# Reshaping a helical minibinder against a DUF1836 protein

Our target is a DUF1836 domain-containing protein from Carnobacteriaceae: MQEQSLLNYRKELLHFKIARWQELPNFDLYSDQVLKIVGSQLSFVHLPDGEFIITSTMINNYVKLGFLERPHKKKYERAHIAKLIVISLLKQILPLGDIQKGMALQIALHGEEEAYNIFCEELENAFKLIASVGIKENSSLLISDIRQDRLALKMVTLSVVSKLLTQKIISLDGLQAFDRQGENNNEK

We start from this 86-residue minibinder: RRRRLRRLERRLLDEFSREFSETFPDPNSRHGRVFRPLAEIVLESLDDAEKDGDDDEDAEEHRERLFRDFERYFLRLIRERRRERR

Predicted structure:
Amino acid sequence: MQEQSLLNYRKELLHFKIARWQELPNFDLYSDQVLKIVGSQLSFVHLPDGEFIITSTMINNYVKLGFLERPHKKKYERAHIAKLIVISLLKQILPLGDIQKGMALQIALHGEEEAYNIFCEELENAFKLIASVGIKENSSLLISDIRQDRLALKMVTLSVVSKLLTQKIISLDGLQAFDRQGENNNEK
Amino acid sequence: RRRRLRRLERRLLDEFSREFSETFPDPNSRHGRVFRPLAEIVLESLDDAEKDGDDDEDAEEHRERLFRDFERYFLRLIRERRRERR
């Protein structure tokens, strides 16, 4: 019953392409306009009705608490958009303080543009890996080619995508429906 | 005057959207996921100006700058696509 909807979500993740620094708008936008951009980039996050991955209130709070630089004349730049994408996604699994520390480290190592692009690359790699789990009976999950300087980033992107897949399975009437379908196909 | 400019901008937005779709046919590509909400933002800005008229000169200047910035962004994407094909 719900296996087809789960397969659709797996395909969404597998083919999802997140904008790199170069594709993000390089001109100023008001907060309500930024919501549209960030929301589009994080459309693979399916939240319960009435919940939003980002709101103007959240943006204001991030600025007030020091997690995001102040806008100039209420306008936000590409660097703000990139950080909002990272913050809004990772807050699903980490406290804001930890996200800030991780972002600061990556920016110190690579600069804002490269740090964001590396994050996007690892997120898309996590999509490909996690979306493939359990499509075939007896499939296995292999994490290879781990660069030492990317370990934390690989783990956090795998964690958030794993969490999203778990939430999708639960929302589609739980593990019992999925397990029963798998058992019926076992004879072949 | 300003209404004539707004009509021109609406026509240009339609033309840019058609050319974008021809150049980047997958709407779910990295480019499409940014272009679509940006095009909506510009269209909403034009709609708001039409309803409100010229009540706030600073808001109208921002709207005109927004359209110019969008046009520049669009042309950059088209140029970059041509370089990738070389």

The binder's second helix lies across two stretches of the target, F16 to F27 and Q33 to S43. Its third helix sits alongside, reaching target Q22, E23, F27, Y30 and K75. This is our first template, the design that each candidate is built on and compared with until a better one replaces it.

All the structures and binding effects we discuss are computed, and none is measured.

## 1. F70V

If you make F70V, predicted binding goes down. In helix 3, the phenylalanine only grazes target F27, while valine packs against it, so the contacts don't explain the loss. Perhaps the larger ring supports the binder's own core.

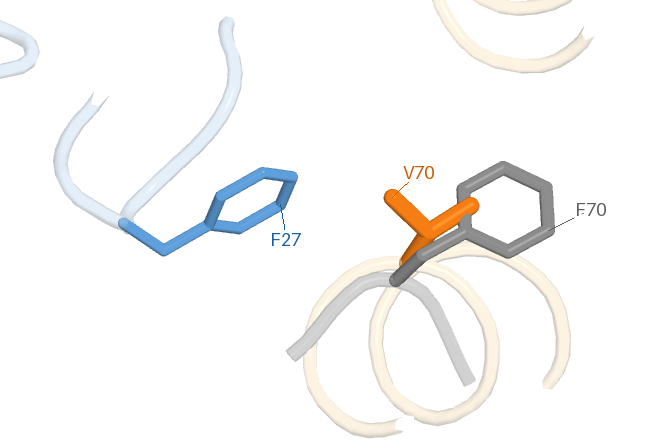
F70V beside target F27, with the old side chain gray, the new one orange and target residues blue. Each close-up shows one of several predicted models, with close polar atoms joined by dashes; the text goes by what most predictions agree on, which may be fewer bonds.

## 2. N28D

The computed call for N28D is no change. Either side chain at this loop position just brushes target K17, probably too lightly for the added charge to matter. We keep the template.

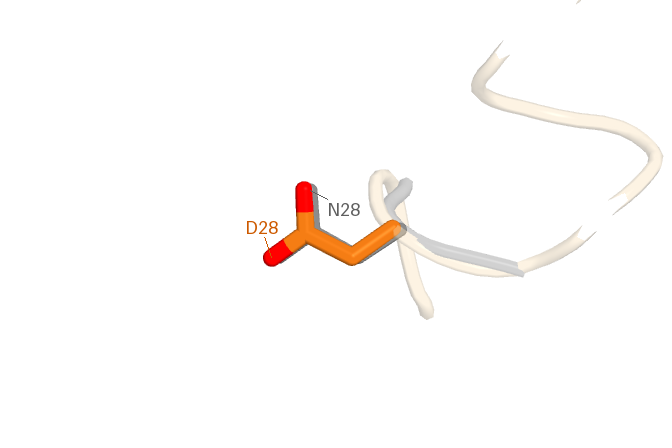
N28D, with no target residue near enough to draw.

## 3. R30H, R33Q, R65L

The prediction places R30H, R33Q and R65L far below the template. In helix 2, histidine 30 trades a salt bridge to target E23 for a hydrogen bond. Glutamine 33 loses target F16, Q41 and S43. Leucine 65, in helix 3, removes a positive charge near target K75. The two helix 2 arginines may be missed for their reach, but we cannot separate the effects.

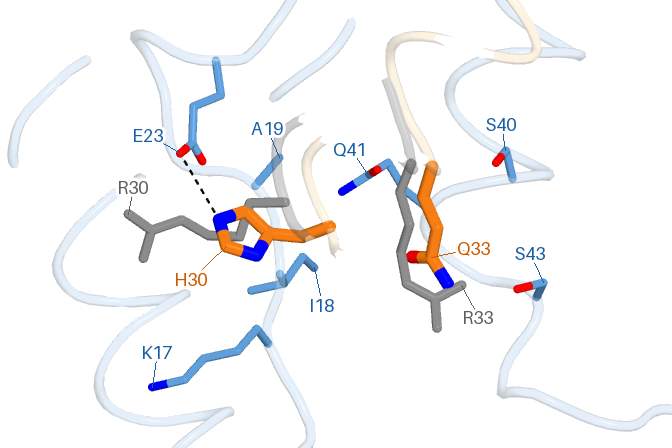
R30H and R33Q among target K17, E23, S40 and S43.

## 4. S29D, L38N, R76K

We check S29D, L38N and R76K, and the model suggests a large downgrade, with no reliable placement on the target. In the template, loop residue S29 makes no lasting contact, R76 hydrogen-bonds to the target's Q22 backbone, and L38 nestles against target P25, F27 and I37. Putting a polar amide into that hydrophobic patch is a plausible culprit, though untested alone.

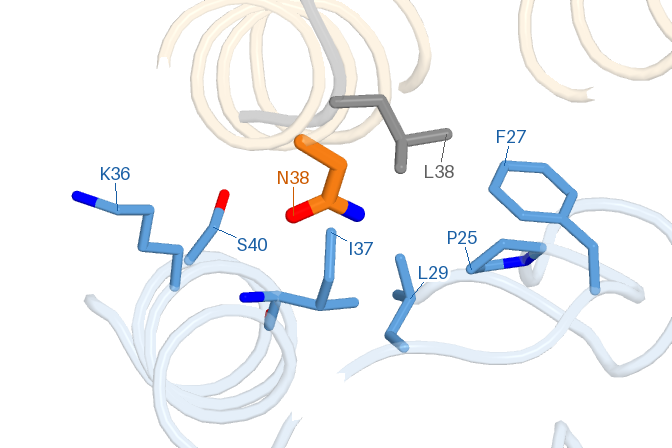
L38N overlaid on the earlier pose, near target P25, F27 and I37.

## 5. Y73W

Make Y73W, and predicted binding goes up. This helix 3 position keeps its hydrogen bond to the target's E23 backbone and its packing on F27, though it loses P25. Elsewhere, binder H62 gains a hydrogen bond to the target's D28 backbone. The broader indole may fit this loop better while still offering a donor. This candidate becomes the template.

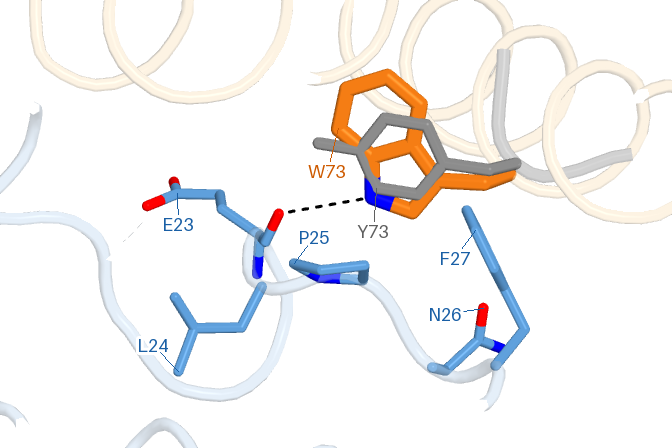
Y73W against target E23, P25 and F27.

## 6. R33L, D58Q, L77F

For R33L, D58Q and L77F, the predicted call is a loss. Leucine 33 keeps the backbone hydrogen bonds to target S40 and Q41 but loses F16 and K17. In helix 3, glutamine 58 drops faint contacts and phenylalanine 77 packs on target E23. Binder W73 also loses its hydrogen bond. Removing R33 again looks costly, although the blame may be shared.

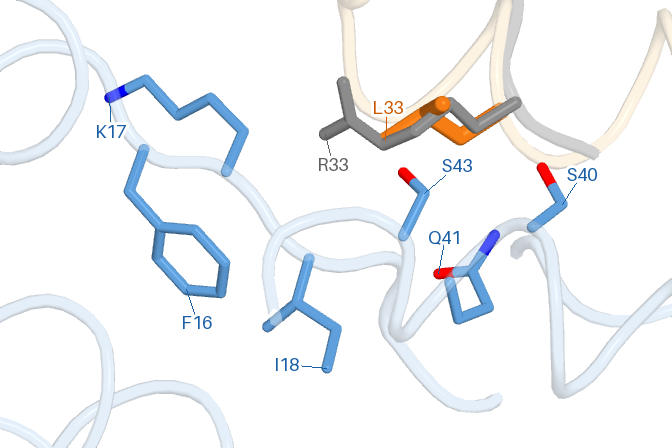
R33L near target F16, K17, S40 and Q41.

## 7. P37A, A49L, W73Y

P37A, A49L and W73Y together fall below the template in predicted binding. In helix 2, alanine 37 holds target I37 but loses K36, and position 49 stays off the interface. Tyrosine 73 regains target P25, yet reverses our earlier improvement, which could account for some of the drop.

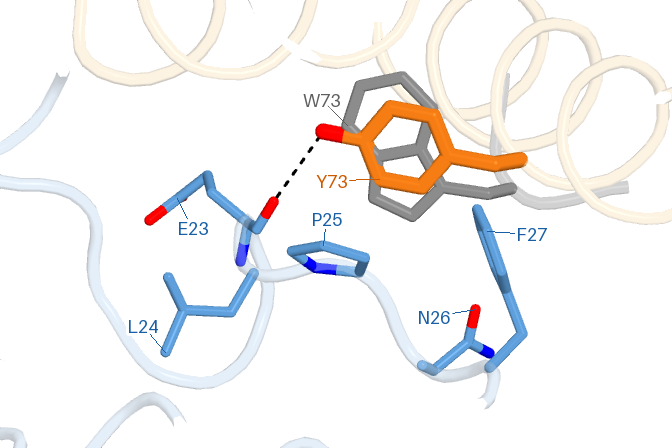
W73Y beside target E23, P25 and F27.

## 8. R76F

We check R76F, and computationally it looks like a wash. This helix 3 position swaps a hydrogen bond to the target's Q22 backbone for packing on that residue, and no longer sets a positive charge near target R78. These effects may cancel. The template keeps R76.

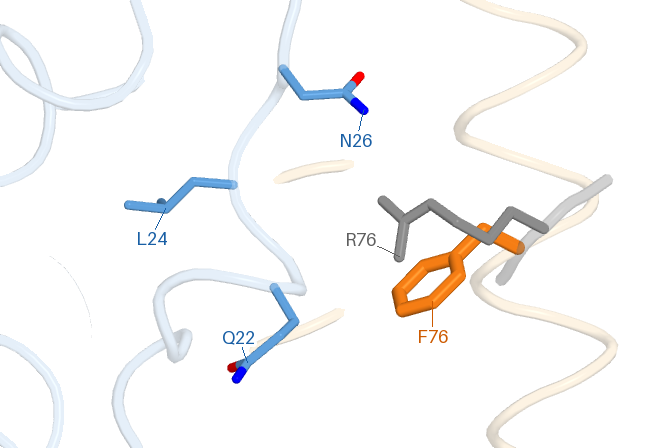
R76F near target Q22, L24 and N26.

## 9. W73T

If you make W73T, expected binding drops sharply. Both the hydrogen bond to the target's E23 backbone and the packing on F27 vanish. Binder H62 and R65 pick up contact with that ring, apparently without compensating. Threonine seems too short to do what tyrosine and tryptophan do here.

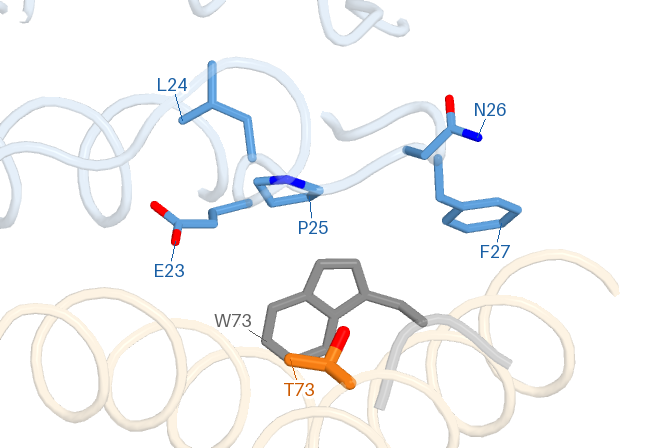
W73T opposite target E23, P25 and F27.

## 10. L38V, E40A, D69S

The modelled call for L38V, E40A and D69S is a loss. Valine 38 touches target P25 and I37 but no longer reaches F27. Nearby, alanine 40 gives up a faint contact with target K36. Serine 69, in helix 3, keeps target F27 and removes a negative charge near target D28. The thinner packing at 38 is my suspect, but it is not isolated.

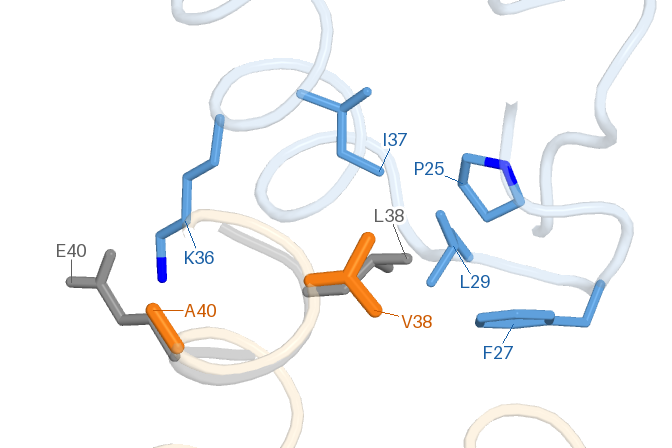
L38V and E40A near target P25, F27, K36 and I37.

## 11. L66A

The calculation puts L66A far below the template. Leucine in helix 3 rests on target F27, and alanine cannot reach it. Binder I41 and H62 lose contacts too, suggesting that this leucine helps seat both helices.

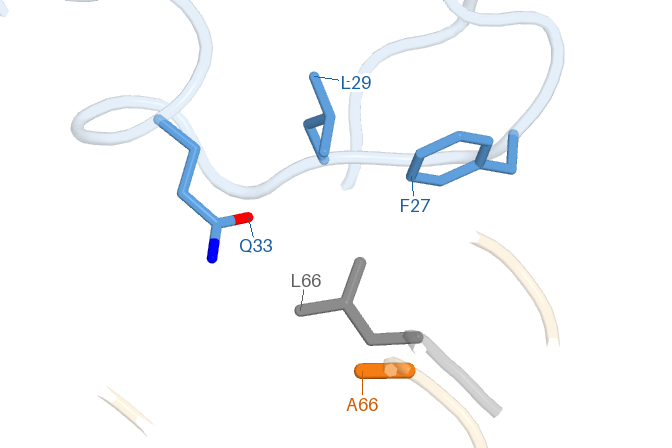
L66A beside target F27, L29 and Q33.

## 12. S21A

On checking, S21A looks like a wash for predicted binding. This helix 1 position has no stable target contact before or after, which fits the result. We stay with serine.

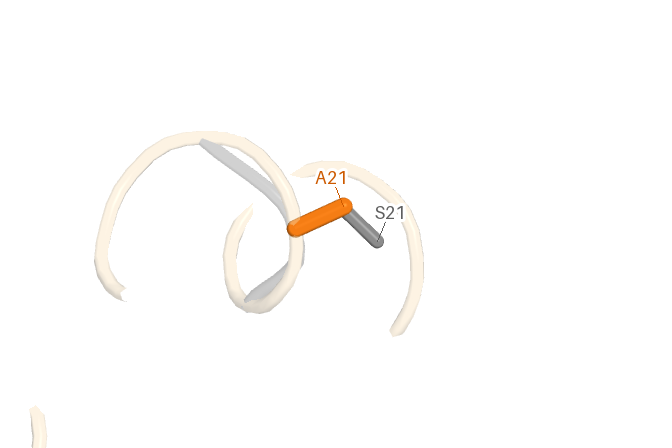
S21A, with no target residue within drawing range.

## 13. I41K, A59G, L66V

Make I41K, A59G and L66V, and predicted binding falls steeply. Isoleucine 41, in helix 2, packs on target Q33, K36 and I37, whereas lysine touches only S40 in a shifted pose. Glycine 59 loses a light contact with target Y30, and valine 66 still meets F27. A positive charge may be unwelcome beside target K36 and hydrophobic I37, though the other changes could contribute.

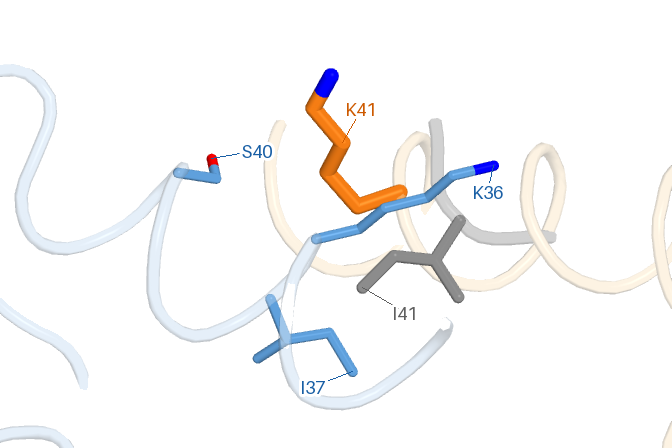
I41K near target K36, I37 and S40, with the old binder overlaid on the new pose.

## 14. S45V, H62D, L77H

The predicted call for S45V, H62D and L77H is a gain. Aspartate 62, in helix 3, gives up the hydrogen bond to the target's D28 backbone but makes one to Y30, plus a salt bridge to K75. Histidine 77 hydrogen-bonds to the target's Q22 backbone and packs on E23, which leucine only skimmed. Valine 45, in helix 2, now brushes target Q33. The polar pairings make chemical sense, but credit belongs to the group. All three enter the template.

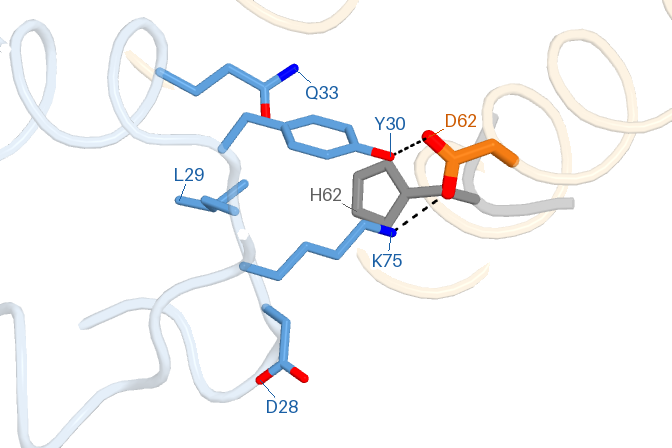
H62D among target D28, Y30 and K75.

## 15. S21A, N28G, D69G

The prediction places S21A, N28G and D69G level with the template. Position 21 stays clear of the target, 28 still grazes target K17, and 69 loosens its contact with target F27. Apparently that particular contact contributes little. We carry none forward.

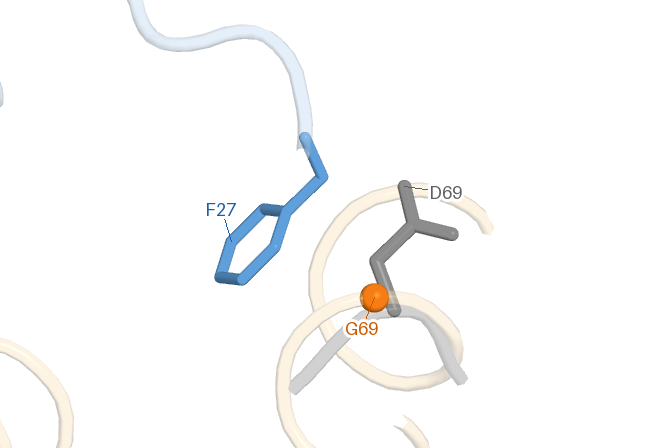
D69G beside target F27.

## 16. E44D

We check E44D, and the model shows little difference. The shorter acid in helix 2 keeps the salt bridge to target K36, perhaps because lysine is flexible enough to meet either. Glutamate stays.

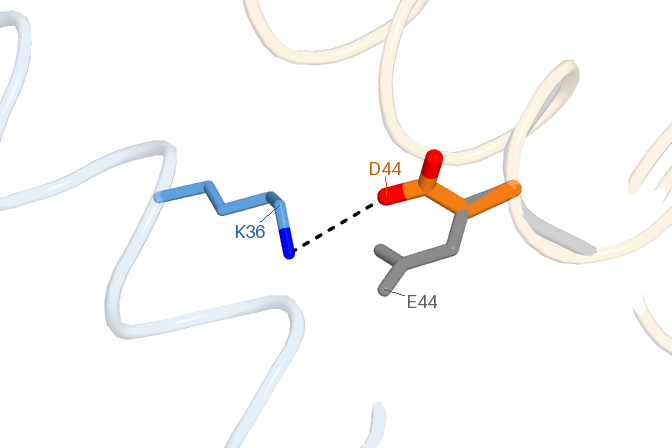
E44D next to target K36.

## 17. L38M

If you make L38M, predicted binding drops a long way. Methionine keeps target P25 and I37, but loses F27 and touches Q41 as the pose shifts. Hydrophobicity alone seems insufficient: leucine's branched shape probably fits this patch better than a longer, flexible chain. We keep leucine.

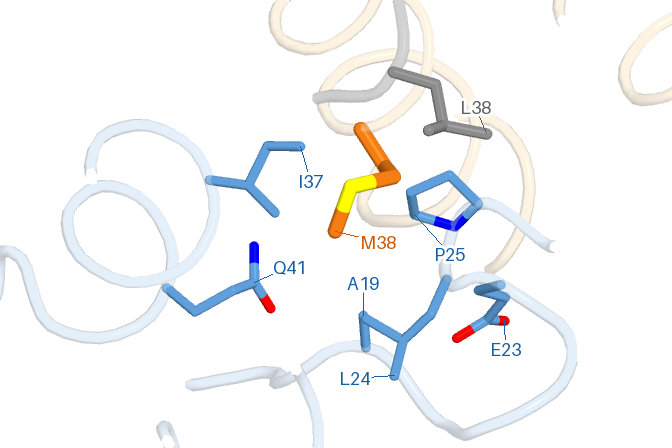
L38M near target P25, I37 and Q41, with the old binder overlaid on the new pose.

## What this target wants

The best design is candidate 14, carrying S45V, H62D, Y73W and L77H. It is predicted to bind better than the start, with a confidently modelled interface.

Its sequence is: RRRRLRRLERRLLDEFSREFSETFPDPNSRHGRVFRPLAEIVLEVLDDAEKDGDDDEDAEEDRERLFRDFERWFLRHIRERRRERR

The predictions favor close hydrophobic packing around target P25, F27 and I37. On the binder, that means leucine at 38 and 66, and at 73 a large aromatic that can donate a hydrogen bond to the target's E23 backbone, preferably tryptophan. Binder I41 extends this packing, though its evidence comes from a combined change.

Around that center, they favor an acid at binder 62 facing target Y30 and K75, histidine at 77 by target Q22 and E23, and valine at 45, all supported only as a set. Either acid serves at 44, opposite target K36. Binder R30 and R33 appear worth keeping, though neither was changed alone, while positions 21, 28, 69 and 76 look more forgiving.

The predictions argue against shrinking binder 66, 70 or 73, replacing leucine 38 even with methionine, and, more tentatively, putting polar or charged side chains at 38 or 41.

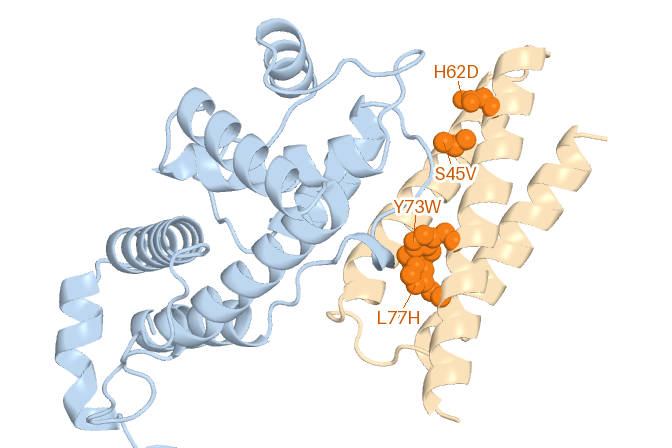
The final complex, with the target pale blue, the binder pale orange and side chains that differ from the start as orange spheres.